Biochemist: What is the target?

Structural biologist: A flavin reductase from Actinoplanes, possibly just one domain. We have an antibody Fv directed at a mostly helical site on it.

Biochemist: The target sequence is MTSHEPLWPQGLCAGCGLLWPCEPVVAQLVDEHGLGLPLSAALWKLFDQAAHAVPTAPVLALYEQCIRQPLALAEKLNRGDRR

The starting Fv is VH: DVQLQESGPSLVKPSQTLSLTCSVTGDSISNDDWSWIRKFPGNRLEYMGYVLINGITGYNPSLKSRISITRDTSKNQYYLDLNSVTTEDTATYYCANLDGDYWGQGTLVTVSA VL: DIVLTQSPATLSVTPGNSVSLSCRASQSVGNVLHWYQQKSHESPRLLIKYASTLESGIPSRFSGSGSGTDFTLSINSVETEDFGMYFCQQSNSDYATFGGGTKLEIK

Computed backbone of the complex, before any changes:
């Protein structure tokens, strides 16, 4: 079992080494919440977690990492890009 | 279709506050992140600042405490206030969403005595 | 501040030839680098998001590459409609910044 926990302050996934939240985390959130407001609420909880872990993080960069890029990825996954 | 339109004065005197409105139609402003950008004579773009969906703002340090970006979800508008303007603030001002998919037409603001 | 340096400042090209525009960041922006086109009397138009993702409706002769600090916008077989200003923009800091722009003009 691979844990996809964040490593601070780098913001990388301990399990895969990619920027957290990584694709497996986003895919799981989409499975649990679907798209739309429930997914956004879940991602905002991740943003809050990151902001508490690294209070000096550049705000827009953290927003890109935790909200905007994950939402774009979620839309790509939902479009059936995986086959 | 989402549409953005800037409105406000085209002429402002030095030392006054420049106040612009971006009116958004086709979607609620509570569903996106919004920004102000300006283009100077000579074709240089400057990112002025943003307001995120959750209300967090961020501003270009060169504008320091002169800038304020606010929004009113009941009117579906967001605003730029730039105080203590000088002739160097003469530019075409654009509102846009943060993603850059939607832009207003731009409004020329001249700062002149 | 993350400074984006675009080069060259002006690029003269004969239609049909290919060009590459450079954007260099003063520190890493990962892949959070976007490209805009702005023609005279128009608002900026997003061409490329996240270094290499072509926006819907943008001709396939446009492409982007790079990560970290060095980025390139390529236009294969330039057409007359492509002349104008090109800006890179990053949003991987406290706020976004634009590069100084490259003017693409007819030779």
């Amino acid at each position: 079992m691979t844990s996809h926990e964040p490593l601070w302050p780098q913001g990388l996934c301990a399990g895969c080494g990619l920027l957290w939240p990584c694709e497996p985390v986003v895919a799981q959130l989409v499975d649990e919440h679907g798209l739309g407001l429930p997914l956004s609420a879940a991602l905002w909880k991740l943003f809050d977690q990151a902001a508490h872990a690294v209070p000096t993080a550049p705000v827009l960069a953290l927003y890109e990492q935790c909200i905007r890029q994950p939402l774009a990825l979620a839309e790509k996954l939902n479009r059936g890009d995986r086959r | 279709d989402v549409q953005l339109q800037e409105s406000g004065p085209s002429l402002v005197k030095p030392s006054q506050t420049l106040s612009l409105t971006c009116s958004v139609t086709g979607d609620s402003i509570s569903n996106d992140d919004w920004s102000w950008i300006r283009k100077f004579p000579g074709n240089r773009l400057e990112y002025m600042g943003y307001v995120l969906i959750n209300g967090i703002t961020g501003y270009n340090p060169s504008l320091k405490s002169r800038i304020s970006i606010t929004r009113d979800t009941s009117k579906n508008q967001y605003y730029l206030d730039l105080n203590s303007v000088t002739t160097e603030d003469t530019a075409t001002y654009y509102c846009a969403n943060l993603d850059g998919d939607y832009w207003g037409q731009g409004t020329l603001v001249t700062v002149s005595a | 501040d993350i400074v984006l340096t675009q080069s060259p400042a002006t690029l003269s090209v004969t239609p049909g030839n290919s060009v590459s525009l450079s954007c260099r960041a003063s520190q890493s922006v990962g892949n959070v680098l976007h490209w805009y086109q702005q023609k005279s009397h128009e608002s900026p138009r997003l061409l490329i998001k996240y270094a290499s993702t072509l926006e819907s409706g943008i001709p396939s002769r446009f492409s982007g590459s790079g990560s970290g600090t060095d980025f390139t916008l390529s236009i294969n077989s330039v057409e007359t409609e492509d002349f104008g200003m090109y800006f890179c923009q990053q949003s991987n800091s406290d706020y976004a910044t634009f590069g100084g722009g490259t003017k693409l003009e007819i030779k």

How do they meet?

Structural biologist: Numbering each chain sequentially, heavy-chain CDR-H2 covers the target's Trp44, Phe47, Leu60 and Tyr63, while light-chain CDR-L3 follows Pro58 to Ala61. Other loops reach Glu64, Arg68 and Gln69. All structures and binding effects here come from a prediction model, not from measurement.

Biochemist: Does light-chain Asp94Val, in CDR-L3, improve predicted recognition of the target?

Structural biologist: No, it worsens sharply. Asp94 lies against the target's Pro58 and hydrogen-bonds to the Val59 backbone. Valine's side chain cannot make that bond, which may be why the mutant cannot be placed reliably.

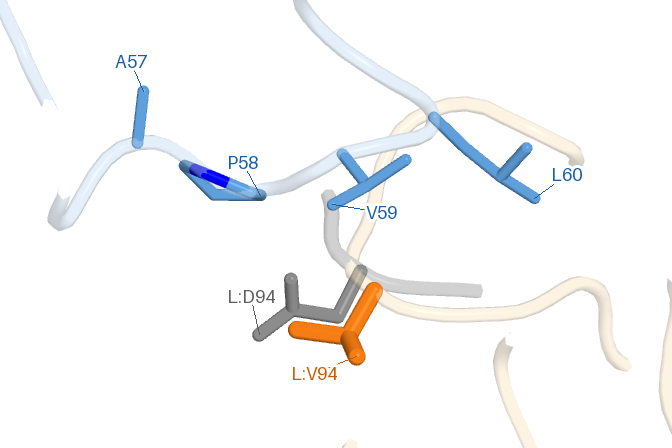
Light-chain Asp94Val near Pro58 and Val59, with the old side chain gray, the new one orange and target residues blue. Each close-up shows one of several predicted models, with close polar atoms joined by dashes; a bond that most other predictions lack is treated as absent in the text.

Biochemist: Is heavy-chain Ile56Asn, in CDR-H2, expected to give better affinity than the starting design?

Structural biologist: No, poorer predicted affinity. Ile56 rests on the target's Phe47, whereas asparagine only grazes Val59, and light-chain Ser93 loses its backbone bond to Leu60. A small polar amide is probably a poor partner for that ring.

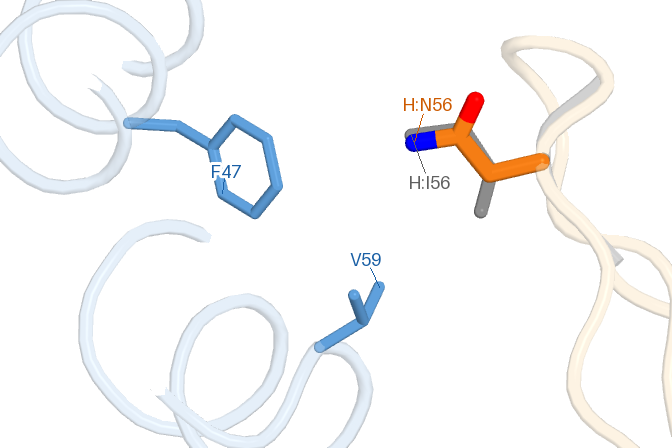
Heavy-chain Ile56Asn with target Phe47 and Val59.

Biochemist: Should heavy-chain Leu98Gln, in CDR-H3, be considered a downgrade?

Structural biologist: No, it is a predicted upgrade and becomes the current lead. Leucine touches the target's Leu60 and Arg68; glutamine lies against Tyr63 instead. Light-chain Ser91 leaves Leu60, but heavy-chain Asn31, Tyr50 and Leu52 gain contact with Leu37, Val59 and Trp44, respectively. I infer that the heavy chain seats better.

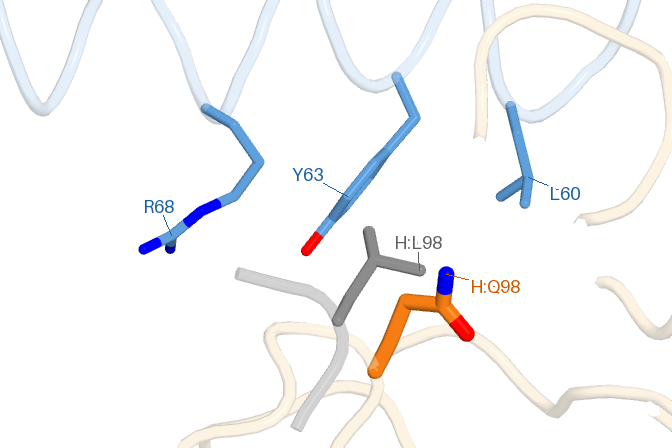
Heavy-chain Leu98Gln with target Leu60, Tyr63 and Arg68.

Biochemist: Does the model show better recognition with light-chain Val32Lys, in CDR-L1?

Structural biologist: No, far worse. Val32 sits against the target's Glu64, so lysine might seem a natural salt-bridge partner, yet no dependable complex emerges. Perhaps the long, charged chain does not fit where compact valine does.

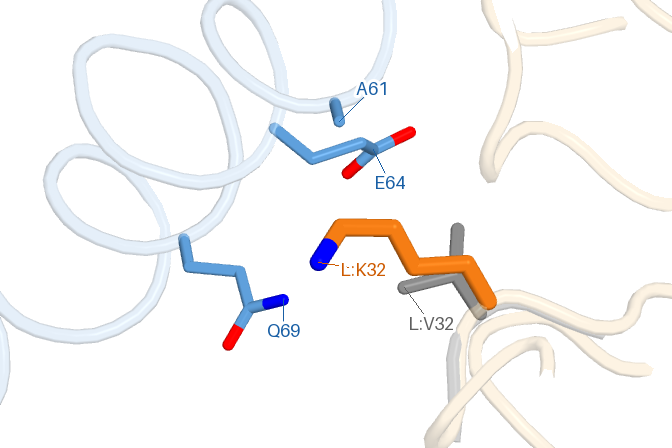
Light-chain Val32Lys overlaid on the earlier design's pose, near target Ala61, Glu64 and Gln69.

Biochemist: Is predicted affinity higher with light-chain Tyr50Gln, in CDR-L2, than with the current lead?

Structural biologist: Yes, much higher, so this mutant takes over, carrying heavy-chain Gln98 along. Tyrosine hydrogen-bonds to the target's Glu64 and touches both it and Gln69; glutamine keeps only Gln69. However, light-chain His34 now bonds to Glu64, heavy-chain Asp99 gains a backbone hydrogen bond to Arg68, and heavy-chain Gln98 reaches Leu60. Removing the ring seems to let neighbours close in.

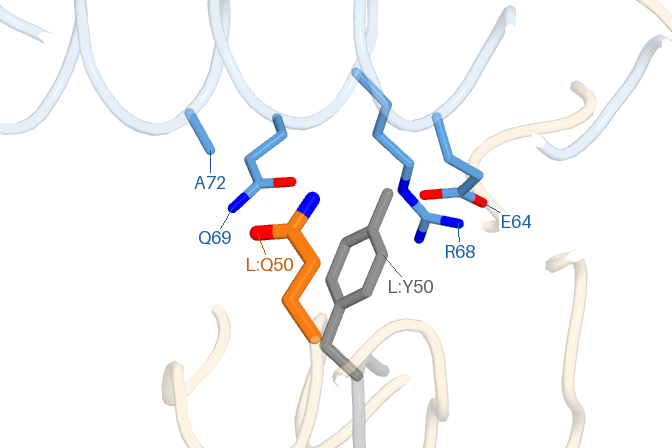
Light-chain Tyr50Gln with target Glu64, Arg68 and Gln69.

Biochemist: Would heavy-chain Asn54Arg, in CDR-H2, be a step down?

Structural biologist: Yes, a predicted downgrade. Asn54 leans on the target's Trp44. Arginine keeps that contact, adds a hydrogen bond to the Trp44 backbone and forms a salt bridge with Asp48. The contacts do not explain the decline, though ordering and desolvating arginine could cost more than they return.

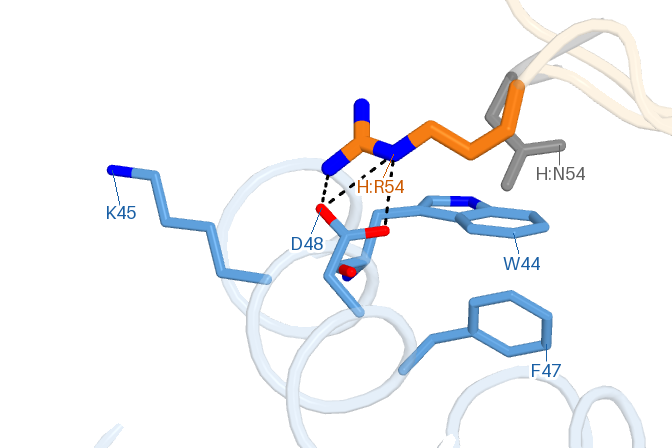
Heavy-chain Asn54Arg with target Trp44 and Asp48.

Biochemist: Is recognition predicted to improve with heavy-chain Asp33Asn, in CDR-H1?

Structural biologist: No, it worsens. In the current lead, Asp33 both hydrogen-bonds to the target's Tyr63 and nestles against it. Asparagine retains only the bond, while heavy-chain Gln98 loses Tyr63 and light-chain His34 loses its packing against Arg68. The carboxylate may organize this region better than a neutral amide.

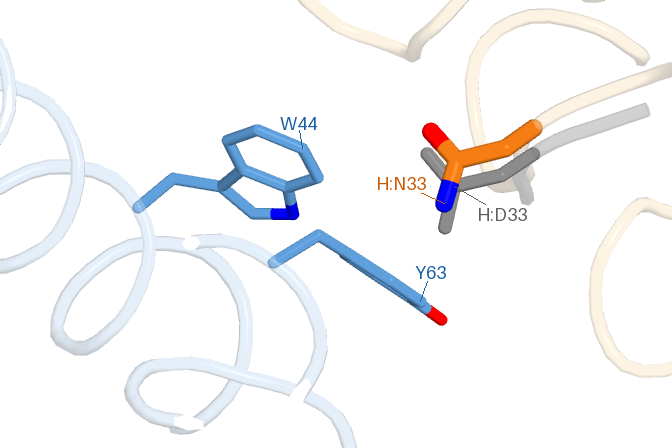
Heavy-chain Asp33Asn with target Trp44 and Tyr63.

Biochemist: Does heavy-chain Ile56Leu beat the current lead in modelled affinity?

Structural biologist: No, they are about equal, so isoleucine stays. Leucine covers the target's Phe47 too. Together with the asparagine mutant, that suggests hydrophobic bulk matters here more than exact branching.

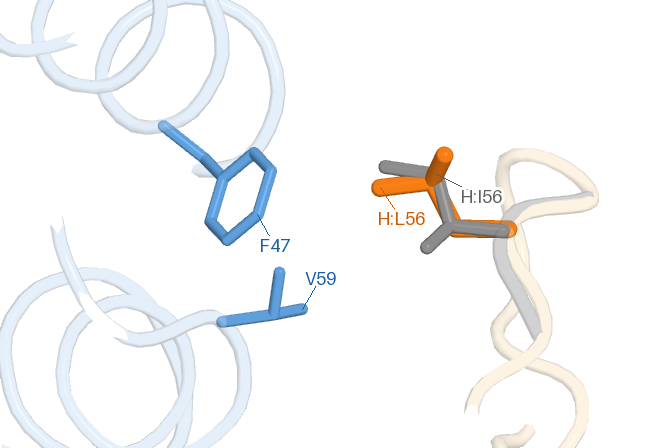
Heavy-chain Ile56Leu with target Phe47 and Val59.

Biochemist: Should we count light-chain Ser91Ile, in CDR-L3, as a downgrade?

Structural biologist: Yes, a large one in the predictions. Ser91 in the current lead fits against the target's Leu60 and Glu64, hydrogen-bonds to Glu64 and makes a backbone bond with Ala61. With isoleucine, the binding arrangement becomes uncertain. Losing the hydroxyl and adding bulk could both contribute.

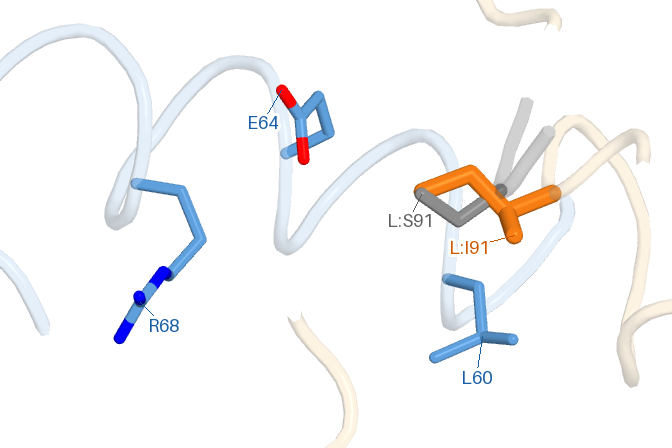
Light-chain Ser91Ile with target Leu60, Glu64 and Arg68.

Biochemist: Does light-chain His34Gln, in CDR-L1, enhance computed recognition?

Structural biologist: No, it falls steeply. His34 hydrogen-bonds to the target's Glu64 and Arg68 and lies against the arginine; glutamine keeps only the packing. Light-chain Gln50 trades Gln69 for a bond to Glu64, and light-chain Ser91 loses Glu64. The rigid imidazole apparently holds a polar network that a flexible amide cannot.

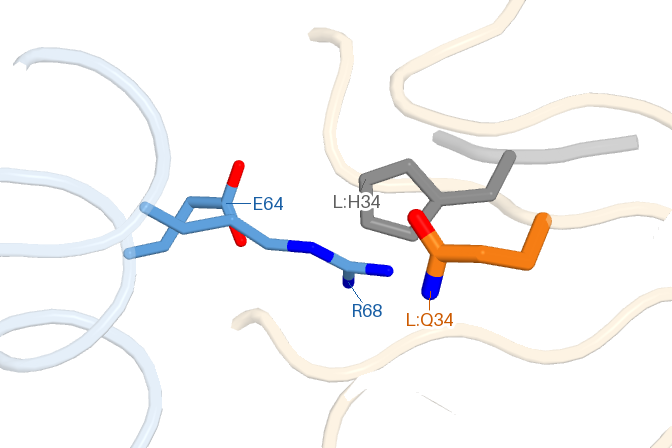
Light-chain His34Gln with target Glu64 and Arg68.

Biochemist: Should we expect better affinity from heavy-chain Tyr50Arg, in CDR-H2?

Structural biologist: No, predicted affinity is far poorer. This tyrosine covers the target's Val59 and Leu60, and with arginine the model cannot settle on a complex. Replacing an aromatic face with a charge probably suits that nonpolar patch badly.

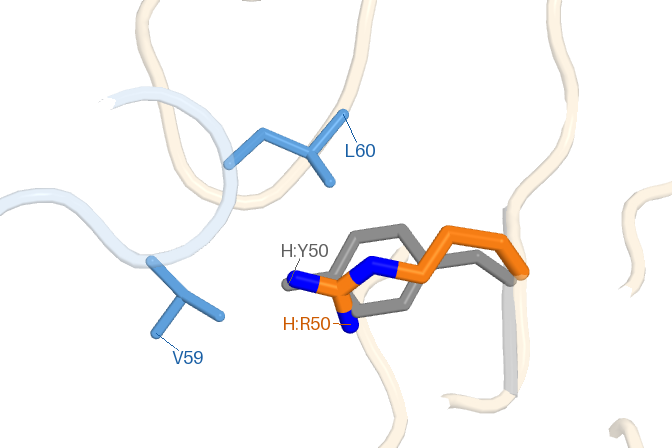
Heavy-chain Tyr50Arg overlaid on the earlier design's pose, near target Val59 and Leu60.

Biochemist: Is heavy-chain Asp33Ser a step back from the current lead?

Structural biologist: Yes, a major predicted downgrade. Aspartate bonds to and touches the target's Tyr63, while serine yields no trustworthy placement. Asparagine loses the charge but keeps the length; serine loses both, which may explain its greater cost.

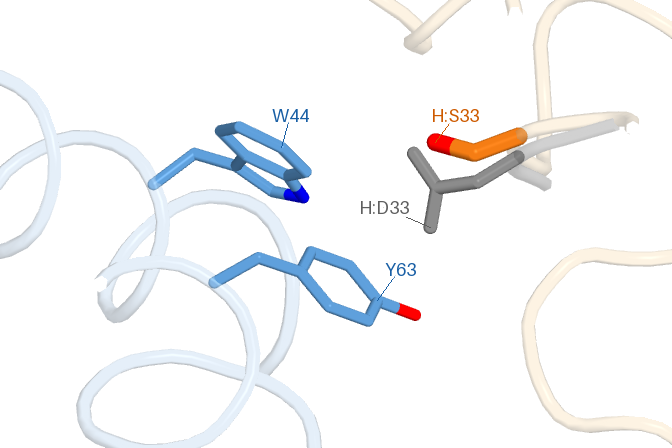
Heavy-chain Asp33Ser overlaid on the earlier design's pose, near target Trp44 and Tyr63.

Biochemist: Does heavy-chain Asp99Gln, in CDR-H3, bring improved recognition in the model?

Structural biologist: No, recognition is essentially unaffected, and aspartate stays. Glutamine gives up the salt bridge to the target's Arg68 and the packing against Tyr63. It preserves the hydrogen bond to Tyr63, along with the backbone bond and packing at Arg68. Those seem sufficient without the charge.

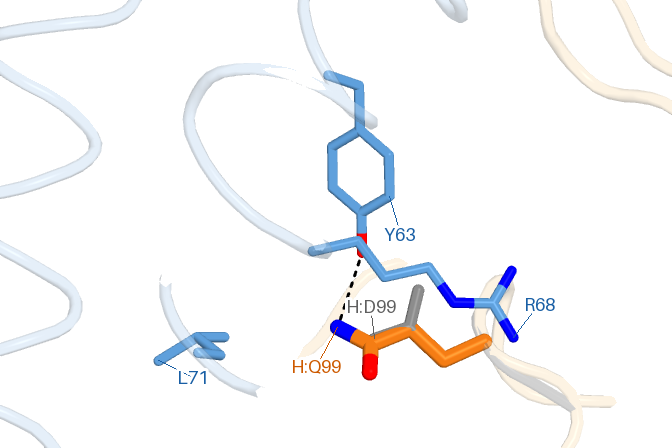
Heavy-chain Asp99Gln with target Tyr63 and Arg68.

Biochemist: Does light-chain Ser93Asp, in CDR-L3, raise predicted affinity?

Structural biologist: No, it comes out about equal, so we keep serine. Either residue bonds backbone to backbone with the target's Leu60 and Ala61. The side chain takes no part in those bonds, which probably explains the tolerance.

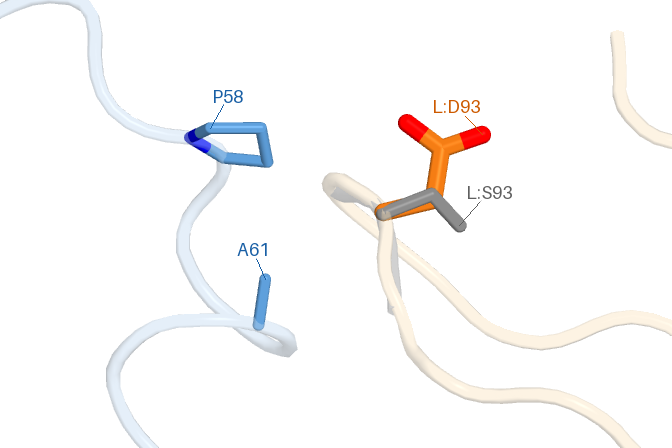
Light-chain Ser93Asp with target Pro58 and Ala61.

Biochemist: Would you call heavy-chain Gln98Asn a downgrade?

Structural biologist: No, it is predicted to be a lateral move, and glutamine remains. Gln98 rests against the target's Leu60 and Tyr63; the shorter asparagine only brushes them and Arg68. The earlier gain over leucine may therefore owe more to polarity, or to removing an awkward shape, than to close packing.

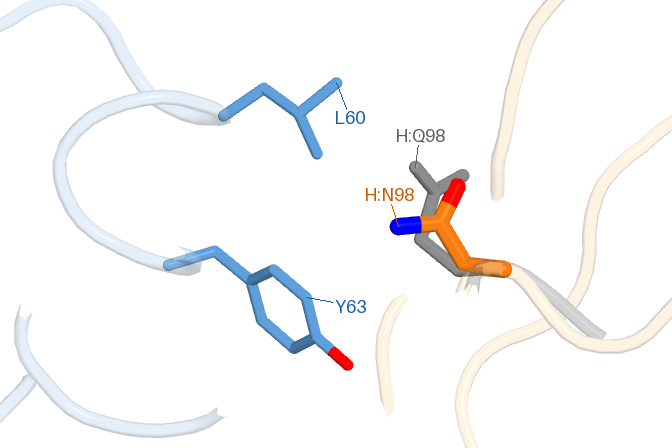
Heavy-chain Gln98Asn with target Leu60 and Tyr63.

Biochemist: Is the target recognized better, computationally, with heavy-chain Leu52Pro, in CDR-H2?

Structural biologist: No, much worse. Leu52 presses against the target's Trp44, and the proline mutant has no well-defined docking position. Proline shortens the hydrophobic reach and constrains the backbone, possibly distorting the loop that covers Trp44 and Phe47.

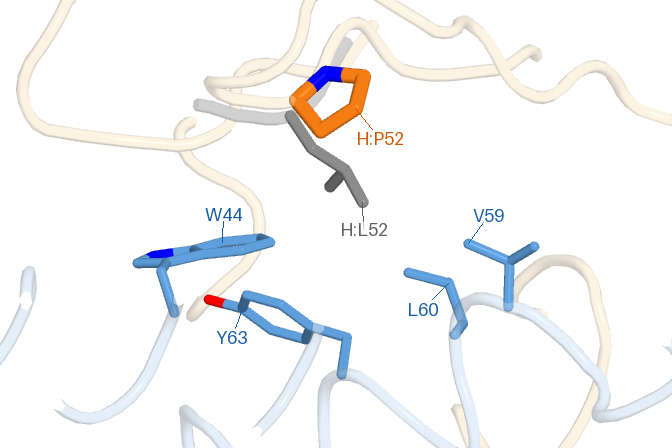
Heavy-chain Leu52Pro overlaid on the earlier design's pose, near target Trp44, Val59, Leu60 and Tyr63.

Biochemist: Does light-chain His34Ser offer better predicted affinity than the current lead?

Structural biologist: No, far poorer. Histidine links the target's Glu64 and Arg68, whereas serine makes no consistent contact. It is presumably too short. Since glutamine also fares badly, polarity alone seems insufficient, and the ring's geometry probably matters.

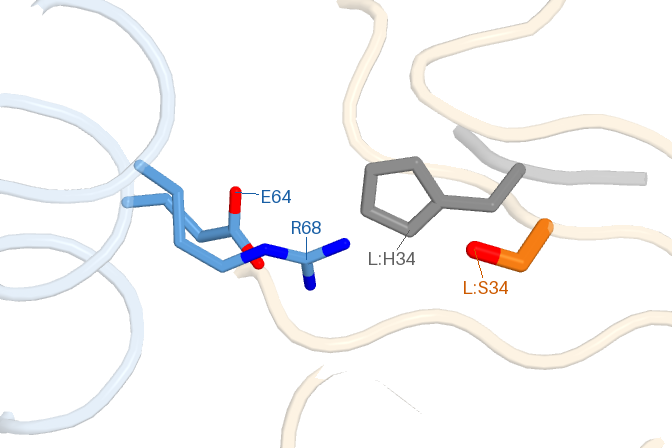
Light-chain His34Ser with target Glu64 and Arg68.

Biochemist: Which design is best overall?

Structural biologist: The one with heavy-chain Leu98Gln and light-chain Tyr50Gln. It is predicted to bind far better than the start, with a confidently modelled interface. Its sequence is VH: DVQLQESGPSLVKPSQTLSLTCSVTGDSISNDDWSWIRKFPGNRLEYMGYVLINGITGYNPSLKSRISITRDTSKNQYYLDLNSVTTEDTATYYCANQDGDYWGQGTLVTVSA VL: DIVLTQSPATLSVTPGNSVSLSCRASQSVGNVLHWYQQKSHESPRLLIKQASTLESGIPSRFSGSGSGTDFTLSINSVETEDFGMYFCQQSNSDYATFGGGTKLEIK

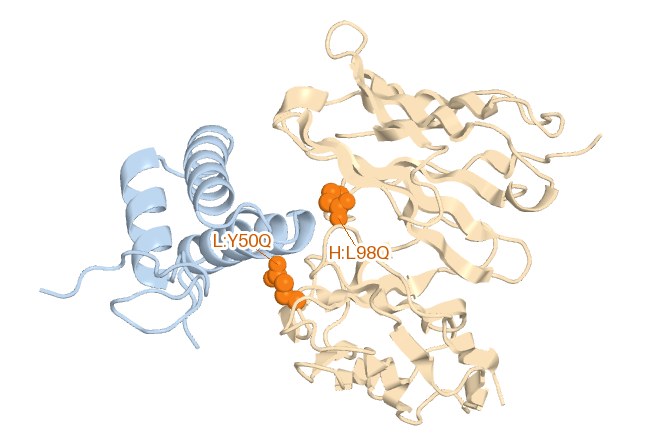
The final complex, with the target pale blue, the binder pale orange and side chains that differ from the start as orange spheres.

Biochemist: What does this target want from a binder?

Structural biologist: The predictions favor hydrophobic cover beside a precise polar network. In the heavy chain, that means Leu52 on the target's Trp44, isoleucine or leucine at 56 on Phe47, and Tyr50 over Val59 and Leu60. Heavy-chain Asp33 suits Tyr63, position 98 prefers an amide to leucine, and position 99 accepts aspartate or glutamine beside Arg68.

In the light chain, they favor His34 between the target's Glu64 and Arg68, compact Val32 and Ser91 around Glu64, and glutamine over tyrosine at 50. Light-chain Asp94 engages the target's backbone at Val59, while position 93 works through its own backbone and takes serine or aspartate.

They argue against proline at heavy-chain 52, polar replacements over the nonpolar patches, and hydrophobic replacements at light-chain 91 and 94. Avoid adding long positive side chains merely because a target acid is nearby: even a new salt bridge can accompany weaker predicted binding.